# Reshaping a nanobody loop against a coiled-coil protein

The target is a coiled coil domain-containing protein from Desulfosarcina, shown here in a form that may be one domain of it: MSKRDLFVENLKRKLDGWNAELDRLEAKADAIDAQSRERYRTTVQEVKEQVQQLENKYLVLKNSTADAWQDLKSGFELAWQDFEAGAKAALKKVTGNKY

The starting binder is a nanobody, numbered, like the target, sequentially along the chain shown: DVQLVESGGGLVQAGGSLRVSCAASGRTISDYNVGWFRQAPGKEREFVAAISRRRGRTYYADSVKGRFTISRDSAKNTVYLQMNSLKPEDTAVYYCAAYSSFMTSIIERELAYDYWGQGTQVTVSS

Predicted starting complex, target first:
């Protein structure tokens, strides 16, 4: 398994984990206090949209050539770092959970 | 790895119906997102319909909504595409494809799919 294949498989695992967690959070929306429920749903949806953008980048990486892969990997790593920091902070504010 | 074999293609009159099948072996089909794609001569392959892994949420291209129905029979390890009100524009080779992921946002994207069948021809005459 190539270095690219290992990196792509690791990303798939991370993205699958985020999708599972966001589905769980979305399913809990009705249990959120009525005054906070819309903010909660909006925040979860915004994080889902950010994950979708990363999933598009994941597809580019998955299907990249060896020549293009290193530059794409570097750009993805920066986008991932920004996403994770922002998403964890945003979800902590509306759920109280540590991420 | 999952192996996919399409069947049920053929010649049909406009306005008619046809059901194509995607039989899976090697793995349980309900563990995969399964999509149907089609390619007409001289055109790019395009998304038709998909059914999500496990829960079976369905997705359709706008051009087939209301006419086509995707379904899954877990006992037969098979996904079906029921095509009603067929038009000459539906003429194409129909491919089934699969990938195993929670990422359903990419279910309409050809590049998401790891496993592909060999295709079955559907021809709709005037």
């Amino acid at each position: 398994m190539s270095k690219r294949d290992l990196f792509v498989e690791n990303l798939k695992r991370k993205l699958d984990g985020w999708n599972a967690e966001l589905d769980r959070l979305e399913a809990k929306a009705d249990a959120i206090d009525a005054q906070s429920r819309e903010r909660y749903r909006t925040t979860v949806q915004e994080v889902k949209e950010q994950v979708q953008q990363l999933e598009n980048k994941y597809l580019v990486l998955k299907n990249s050539t060896a020549d293009a892969w290193q530059d794409l990997k570097s750009g993805f790593e920066l986008a991932w770092q920004d996403f994770e920091a922002g998403a964890k902070a945003a979800l902590k504010k509306v759920t109280g959970n540590k991420y | 790895d999952v192996q996919l074999v399409e069947s049920g293609g053929g010649l049909v009159q406009a306005g008619g119906s046809l059901r194509v099948s995607c039989a899976a072996s090697g793995r349980t089909i309900s563990d995969y997102n399964v999509g149907w794609f089609r390619q007409a001569p001289g055109k790019e392959r395009e998304f038709v319909a998909a059914i999500s892994r496990r829960r079976g949420r369905t997705y359709y291209a706008d051009s087939v909504k209301g006419r086509f129905t995707i379904s899954r029979d877990s006992a037969k390890n098979t996904v079906y595409l029921q095509m009603n009100s067929l038009k000459p524009e539906d003429t194409a080779v129909y491919y089934c494809a699969a990938y195993s992921s929670f990422m359903t946002s990419i279910i309409e994207r050809e590049l998401a799919y790891d496993y592909w069948g060999q295709g079955t021809q559907v021809t709709v005459s005037s």

Both the structures and the effects of every substitution come from computation on the modelled interface; nothing here was measured in an experiment.

## 1. Arg109→Lys

Can one positively charged side chain stand in for another at binder position 109, in the long CDR3 loop? It can: predicted binding is essentially unchanged, and the starting design stays the incumbent. Arg109 hydrogen-bonds to the target's Asn56 and rests against its Leu59, and Lys109 does both as well. The two side chains share a positive charge and a long, flexible build, which probably explains why the swap costs so little.

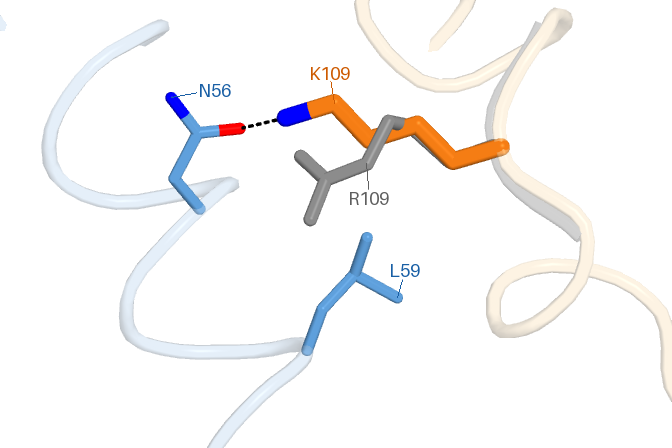
Arg109→Lys beside target residues Asn56 and Leu59, with the old side chain in gray, the new one in orange and the target in blue. The close-ups each come from a single predicted structure, whose polar contacts are dashed; the text follows the consensus of the predictions, so the two can differ.

## 2. Ser101→Tyr with Leu111→Val

What happens when CDR3 gains a large aromatic side chain at 101 and a slightly shorter greasy one at 111? Predicted binding is strongly reduced, so the incumbent stands. In it, Ser101 hydrogen-bonds to the target's Asp16, while Leu111 touches Asn63 and uses its backbone to hydrogen-bond to Lys62. Neither replacement can be placed reliably in the model. Tyrosine is far bulkier than serine and may not fit, but the two substitutions came together, so the blame can't be divided.

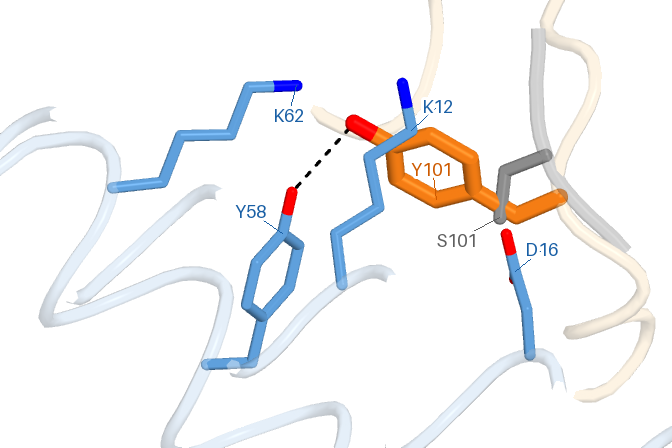
Ser101→Tyr, from the candidate that also carries Leu111→Val, near target residues Lys12, Asp16, Tyr58 and Lys62.

## 3. Leu111→Ile

Does it matter where the side chain branches at position 111, if its size and greasiness stay the same? Apparently so, since predicted binding is reduced and Leu111 is kept. Ile111 still touches the target's Asn63 and adds contact with Leu59, but the backbone hydrogen bond to Lys62 disappears. Isoleucine has the same atoms as leucine in a different arrangement, so shape is the likely issue: the new side chain seems to settle at the expense of the backbone's position.

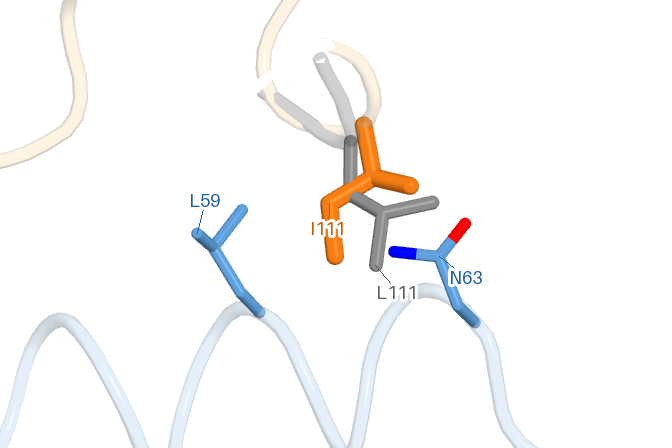
Leu111→Ile beside target residues Leu59 and Asn63.

## 4. Phe102→Ser with Ser105→His

Could the loop give up an aromatic ring at 102 and take on a different one at 105? With both substitutions in place, predicted binding is improved, and this candidate becomes the incumbent. Phe102 lay against the target's Asp16 and Ala20. Ser102 gives up Ala20 but hydrogen-bonds to Asp16 through its side chain, while the backbone hydrogen bond to Asp16 remains. His105 keeps what Ser105 had, contact with Gln52 and a hydrogen bond to Glu55. Nearby, Ile106 loses its contact with Glu55. A small polar side chain plausibly suits the acidic Asp16, though the gain belongs to the pair and can't be assigned to either member.

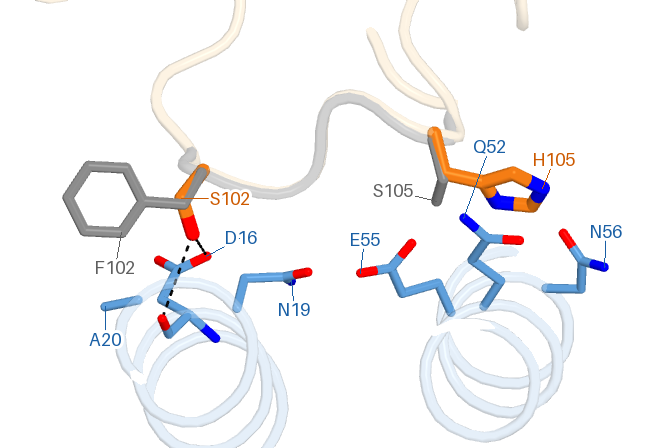
Phe102→Ser and Ser105→His near target residues Asp16, Asn19, Ala20, Gln52, Glu55 and Asn56.

## 5. Ser101→Asn with Leu111→Tyr

Would a modest polar side chain at 101 work alongside a large aromatic one at 111? Predicted binding is strongly reduced, and the candidate is dropped. The incumbent's Ser101 hydrogen-bonds to the target's Asp16, and Leu111 touches Asn63 while its backbone bonds to Lys62 and Asn63. The model finds no dependable position for either newcomer. Tyrosine's size is a plausible problem at 111, but nothing here separates its effect from that of Asn101.

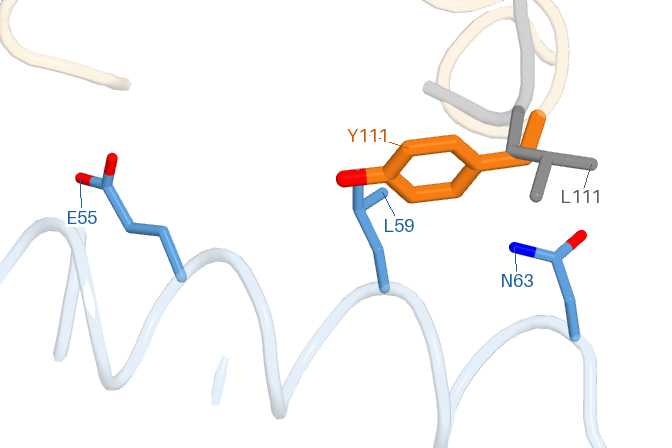
Leu111→Tyr, from the candidate that also carries Ser101→Asn, overlaid on the incumbent's pose near target residues Glu55, Leu59 and Asn63.

## 6. Asp114→Glu

If an acid works at position 114, near the end of CDR3, will a slightly longer acid do? Not as well: predicted binding is reduced, and Asp114 stays. Asp114 forms a salt bridge with the target's Lys62, whereas Glu114 makes only glancing contact with Lys62 and Lys12. The other end of the loop shifts too. Ser100 trades a backbone hydrogen bond to Lys12 for a side-chain one, Ser101 leaves Asp16 for Lys12, and Ser102 loses a hydrogen bond to Asp16's backbone. Since the charge is the same, the extra length is the likely culprit.

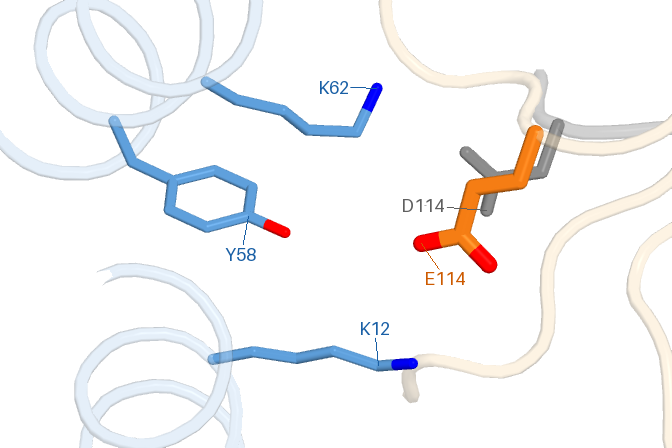
Asp114→Glu near target residues Lys12, Tyr58 and Lys62.

## 7. Arg109→Asn with Asp114→Gln

How much do the charges at 109 and 114 matter when both are replaced by neutral, polar side chains? Losing them together leaves predicted binding strongly reduced, and the incumbent is unchanged. Arg109 now touches only the target's Leu59, a contact that the shorter Asn109 retains. The visible loss is at 114, where Gln114 has no lasting contact with the target in place of the salt bridge to Lys62. A neutral side chain can't form that bridge, which probably contributes, but this candidate alone doesn't show how much each substitution costs.

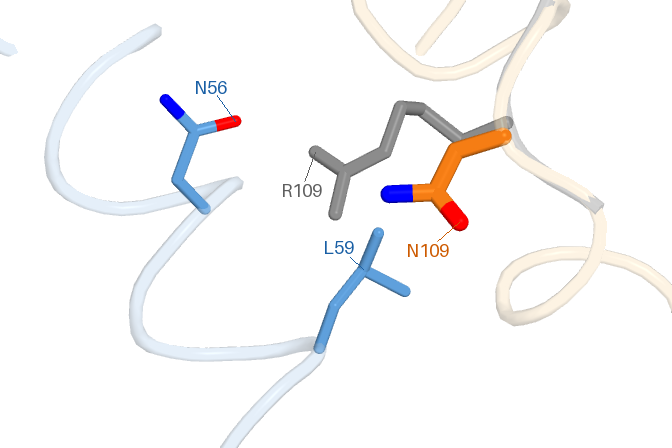
Arg109→Asn, from the candidate that also carries Asp114→Gln, beside target residues Asn56 and Leu59.

## 8. Ile106→Leu

Does moving a branch point help at position 106, in the middle of the loop? Here predicted binding is improved, and Leu106 joins Ser102 and His105 in the incumbent. Ile106 touched only the target's Leu59; Leu106 reaches both Leu59 and Glu55. Other contacts rearrange: Ser102 gains a hydrogen bond to Asn19 and Leu111 now meets Leu59, while Ser101 swaps its hydrogen bond to Asp16 for contact with Lys12, and Ser102 loses its bond to Asp16's backbone. Leucine is as greasy as isoleucine, so its different shape probably lets it cover more of the target.

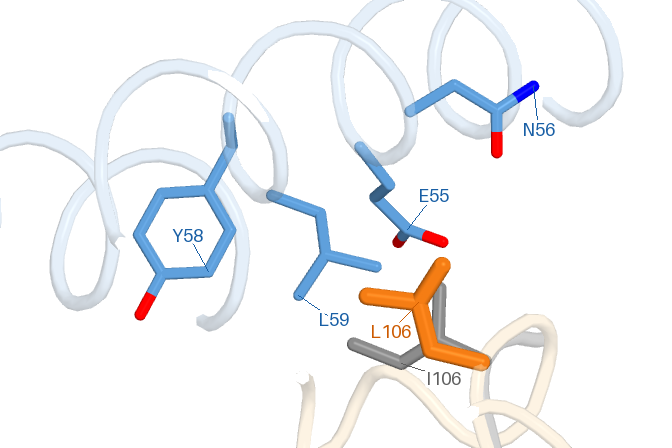
Ile106→Leu near target residues Glu55, Asn56, Tyr58 and Leu59.

## 9. Ser101→Arg

Can position 101 hold a long, positively charged side chain? The prediction is firmly against it: binding is strongly reduced, and Ser101 remains. In the incumbent, Ser101 sits against the target's Lys12. Arg101 has no position that the model can settle on, so there are no contacts to compare. Its bulk, and its positive charge close to that of Lys12, are both plausible reasons.

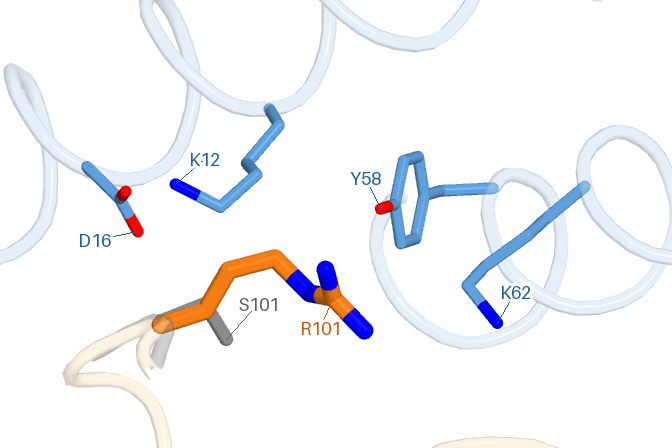
Ser101→Arg overlaid on the incumbent's pose near target residues Lys12, Asp16, Tyr58 and Lys62.

## 10. Ser101→Phe

What if the large side chain at 101 is aromatic and uncharged? Predicted binding is again strongly reduced, leaving the incumbent in place. Phe101 does keep the contact with the target's Lys12, and Asp114 even gains a salt bridge with that lysine. But Ser102 comes away from Asp16, and Met103 comes away from Lys12. The ring's bulk may be displacing its neighbours, so one preserved contact says little about the loop as a whole.

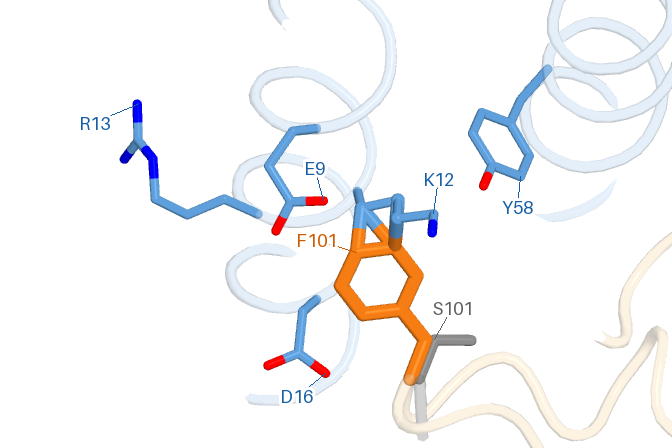
Ser101→Phe near target residues Glu9, Lys12, Arg13, Asp16 and Tyr58.

## 11. Asp114→Gln

Is the negative charge at 114 worth having when nothing else changes? It seems to be, because predicted binding is reduced without it, and Asp114 is retained. The salt bridge to the target's Lys62 goes, and Gln114 finds no stable contact to replace it. Glutamine is polar but neutral, so it can't offer Lys62 an opposite charge. The drop is smaller than when Arg109→Asn came along too, although that pair was tested with Ile106 rather than Leu106, so the comparison is only suggestive.

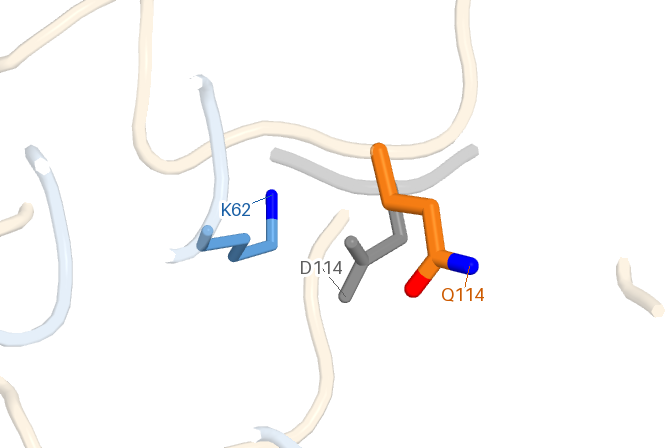
Asp114→Gln beside target residue Lys62.

## 12. Ser101→Val

Would a compact, greasy side chain be easier to accommodate at 101? No: predicted binding is strongly reduced, and the serine stays. Val101 touches the target's Lys12, as Ser101 did, and adds Asp16. Even so, Ser102 loses its contact with Asp16 and Met103 its contact with Lys12, the same losses seen with phenylalanine. Valine is only a little larger than serine but has no hydroxyl group, so the loss of polarity may matter as much as the added size.

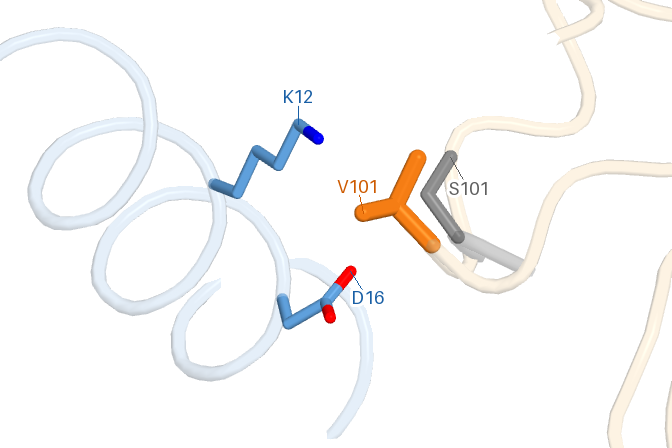
Ser101→Val beside target residues Lys12 and Asp16.

## 13. Ser102→Leu

Position 102 has held an aromatic and then a small polar side chain; how does a mid-sized greasy one fare? Predicted binding is improved, and Leu102 enters the incumbent beside His105 and Leu106. Ser102's side-chain hydrogen bonds to the target's Asp16 and Asn19 are lost. In exchange, Leu102 lies against Asp16 and Ala20, and the backbone hydrogen bond to Asp16 survives. Greasy contact with the small, nonpolar Ala20 probably outweighs the lost polar bonds.

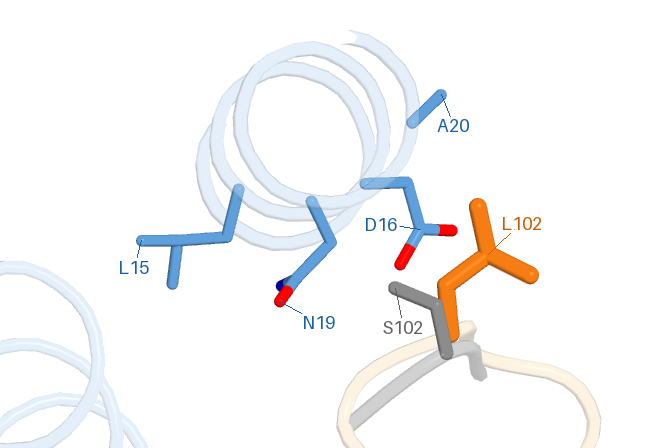
Ser102→Leu near target residues Leu15, Asp16, Asn19 and Ala20.

## 14. Leu111→Asn

Does position 111 need a greasy side chain at all? Perhaps not, as predicted binding is essentially unchanged with asparagine, though the incumbent keeps its leucine. Asn111 makes the same contacts with the target's Leu59 and Asn63, and the backbone still hydrogen-bonds to Lys62 and Asn63. Asparagine is close to leucine in size but polar, which suggests that fit counts for more than greasiness here.

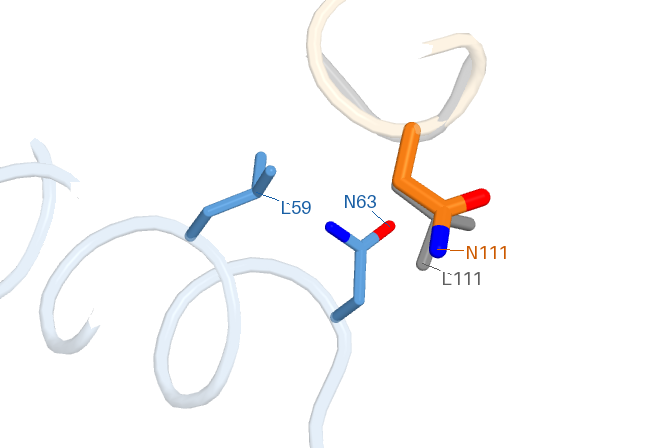
Leu111→Asn beside target residues Leu59 and Asn63.

## 15. Leu102→Asn with Leu111→Met

Can 102 turn polar again while 111 takes a longer, flexible side chain? The pair leaves predicted binding about where it was, so the incumbent carries on. Asn102 gives up the target's Ala20 for Asn19 and gains a side-chain hydrogen bond to Asp16's backbone. Met111 reproduces every contact of Leu111, and Ser100 adds a backbone hydrogen bond to Lys12. New polar contacts may be making up for lost greasy ones at 102, but an even result for a pair could also hide two opposing effects.

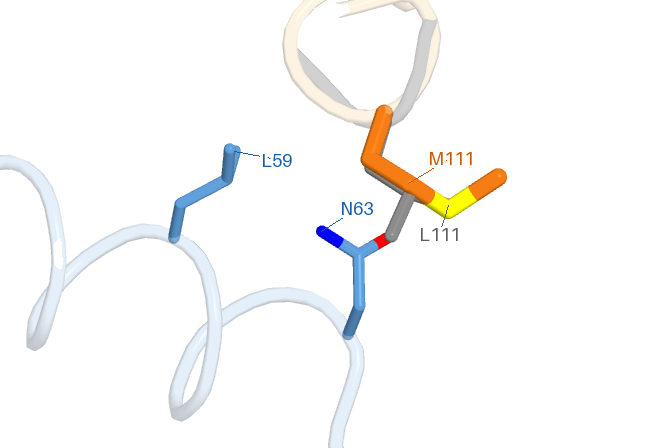
Leu111→Met, from the candidate that also carries Leu102→Asn, beside target residues Leu59 and Asn63.

## 16. Met103→Phe

Is the flexible, greasy Met103 replaceable by a rigid aromatic ring? Predicted binding is strongly reduced, and the methionine stays. Met103 touches the target's Lys12, Leu15, Glu55 and Tyr58. Phe103 holds on to the last three but exchanges Lys12 for Asp16, and His105 loses its contact with Glu55. The stiffer ring probably adapts less well to this crowded spot, though the drop is larger than the contacts alone would suggest.

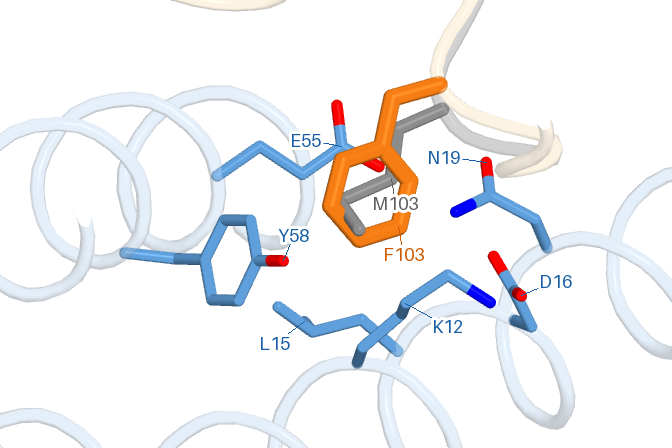
Met103→Phe near target residues Lys12, Leu15, Asp16, Asn19, Glu55 and Tyr58.

## 17. Met103→Lys

Could a long side chain with a charged tip do methionine's job at 103? Predicted binding is strongly reduced, so Met103 is retained. It touches four target residues, Lys12, Leu15, Glu55 and Tyr58, while Lys103 can't be placed with any certainty. Lysine matches methionine for length but brings a positive charge, which is probably unwelcome beside Leu15 and the like-charged Lys12.

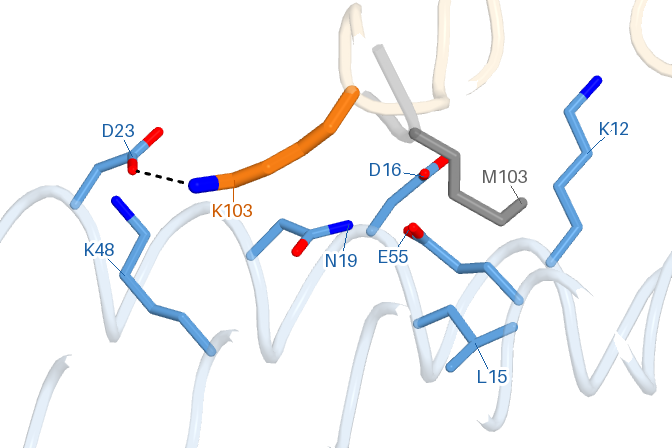
Met103→Lys near target residues Lys12, Leu15, Asp16, Asn19, Asp23, Lys48 and Glu55.

## 18. Leu111→Phe

Position 111 has been tried with several side chains; is there room for an aromatic ring on its own? Evidently not in the model, where predicted binding is strongly reduced and Leu111 holds its place. Leu111 touches the target's Leu59 and Asn63, with backbone hydrogen bonds to Lys62 and Asn63. Phe111 has no trustworthy placement. As it is just as greasy as leucine, its larger, rigid ring is the likelier problem.

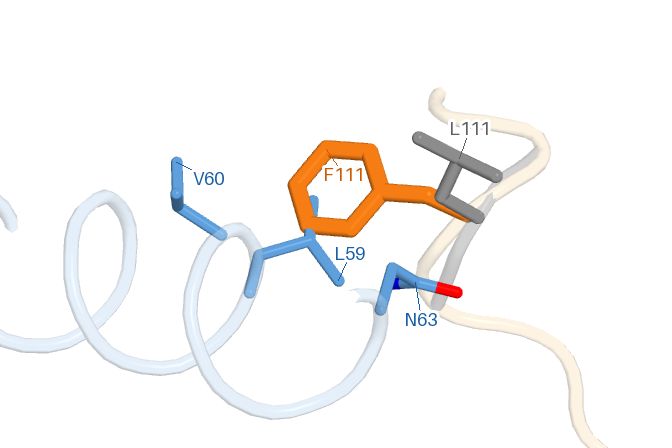
Leu111→Phe overlaid on the incumbent's pose near target residues Leu59, Val60 and Asn63.

## 19. Ser101→Thr

What if position 101 grows by a single methyl group and keeps its hydroxyl? Predicted binding is essentially unchanged, and the incumbent remains as it was. Thr101 touches the target's Lys12, just as Ser101 does. Threonine is about the size of valine, so the hydroxyl they don't share may explain why one is tolerated and the other is not.

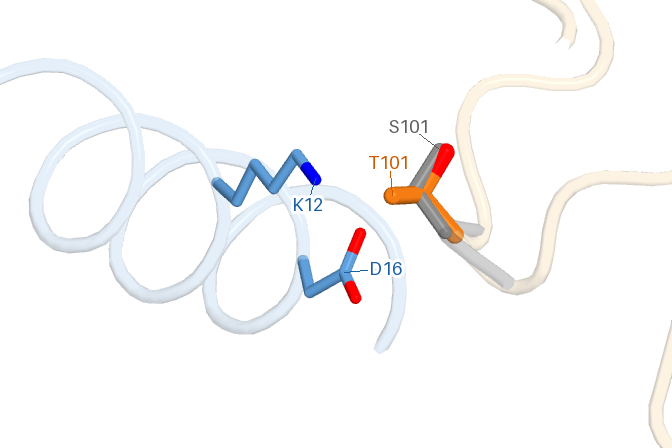
Ser101→Thr beside target residues Lys12 and Asp16.

## The best design

The best design is the incumbent carrying Phe102→Leu, Ser105→His and Ile106→Leu, and its predicted binding is far improved over the start: DVQLVESGGGLVQAGGSLRVSCAASGRTISDYNVGWFRQAPGKEREFVAAISRRRGRTYYADSVKGRFTISRDSAKNTVYLQMNSLKPEDTAVYYCAAYSSLMTHLIERELAYDYWGQGTQVTVSS

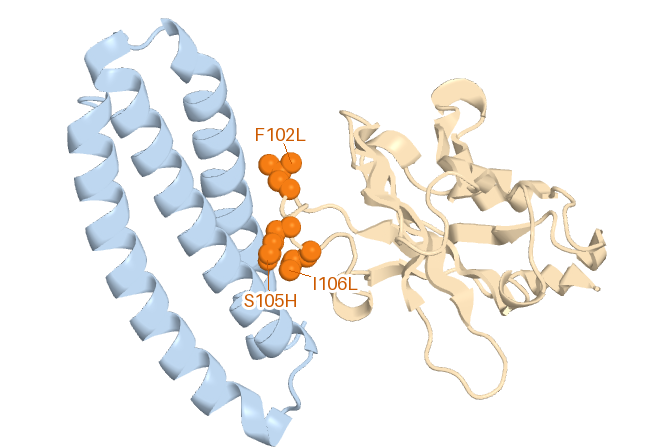
The whole complex, with the target in pale blue, the binder in pale orange and the side chains that differ from the start as orange spheres.

## What this target wants from a binder

The modelled interface runs along CDR3, which lies on helices of the target, and the predictions favor a different kind of side chain at each position.

At 101, facing the target's Lys12, they favor a small side chain with a hydroxyl, serine or threonine. Valine, phenylalanine and arginine are all costly there. Tyrosine and asparagine also fared badly, but only alongside changes at 111.

Position 102, over Asp16 and Ala20, is more forgiving. Leucine improves on serine, and asparagine held level when paired with Met111. At 103, methionine is the one to keep: it reaches Lys12, Leu15, Glu55 and Tyr58, and neither an aromatic ring nor a positive charge replaces it.

Histidine at 105 meets Gln52 and Glu55, and in the best design hydrogen-bonds to Asn56. It arrived together with a change at 102, so its own worth is unproven. At 106, leucine is favored over isoleucine, with contact to both Glu55 and Leu59.

Arginine or lysine serves at 109, against Leu59. Asparagine is doubtful, having been tried only with the loss of Asp114. At 111, leucine and asparagine do equally well, and methionine looks acceptable, if only from a paired test. Isoleucine and phenylalanine are best avoided. Position 114 calls for aspartate specifically, to pair with Lys62, since both the longer acid and the neutral glutamine weaken predicted binding.

The broader lesson is to judge shape as carefully as chemistry. Several failures here keep the greasiness or charge of the original side chain and change only its size or branching.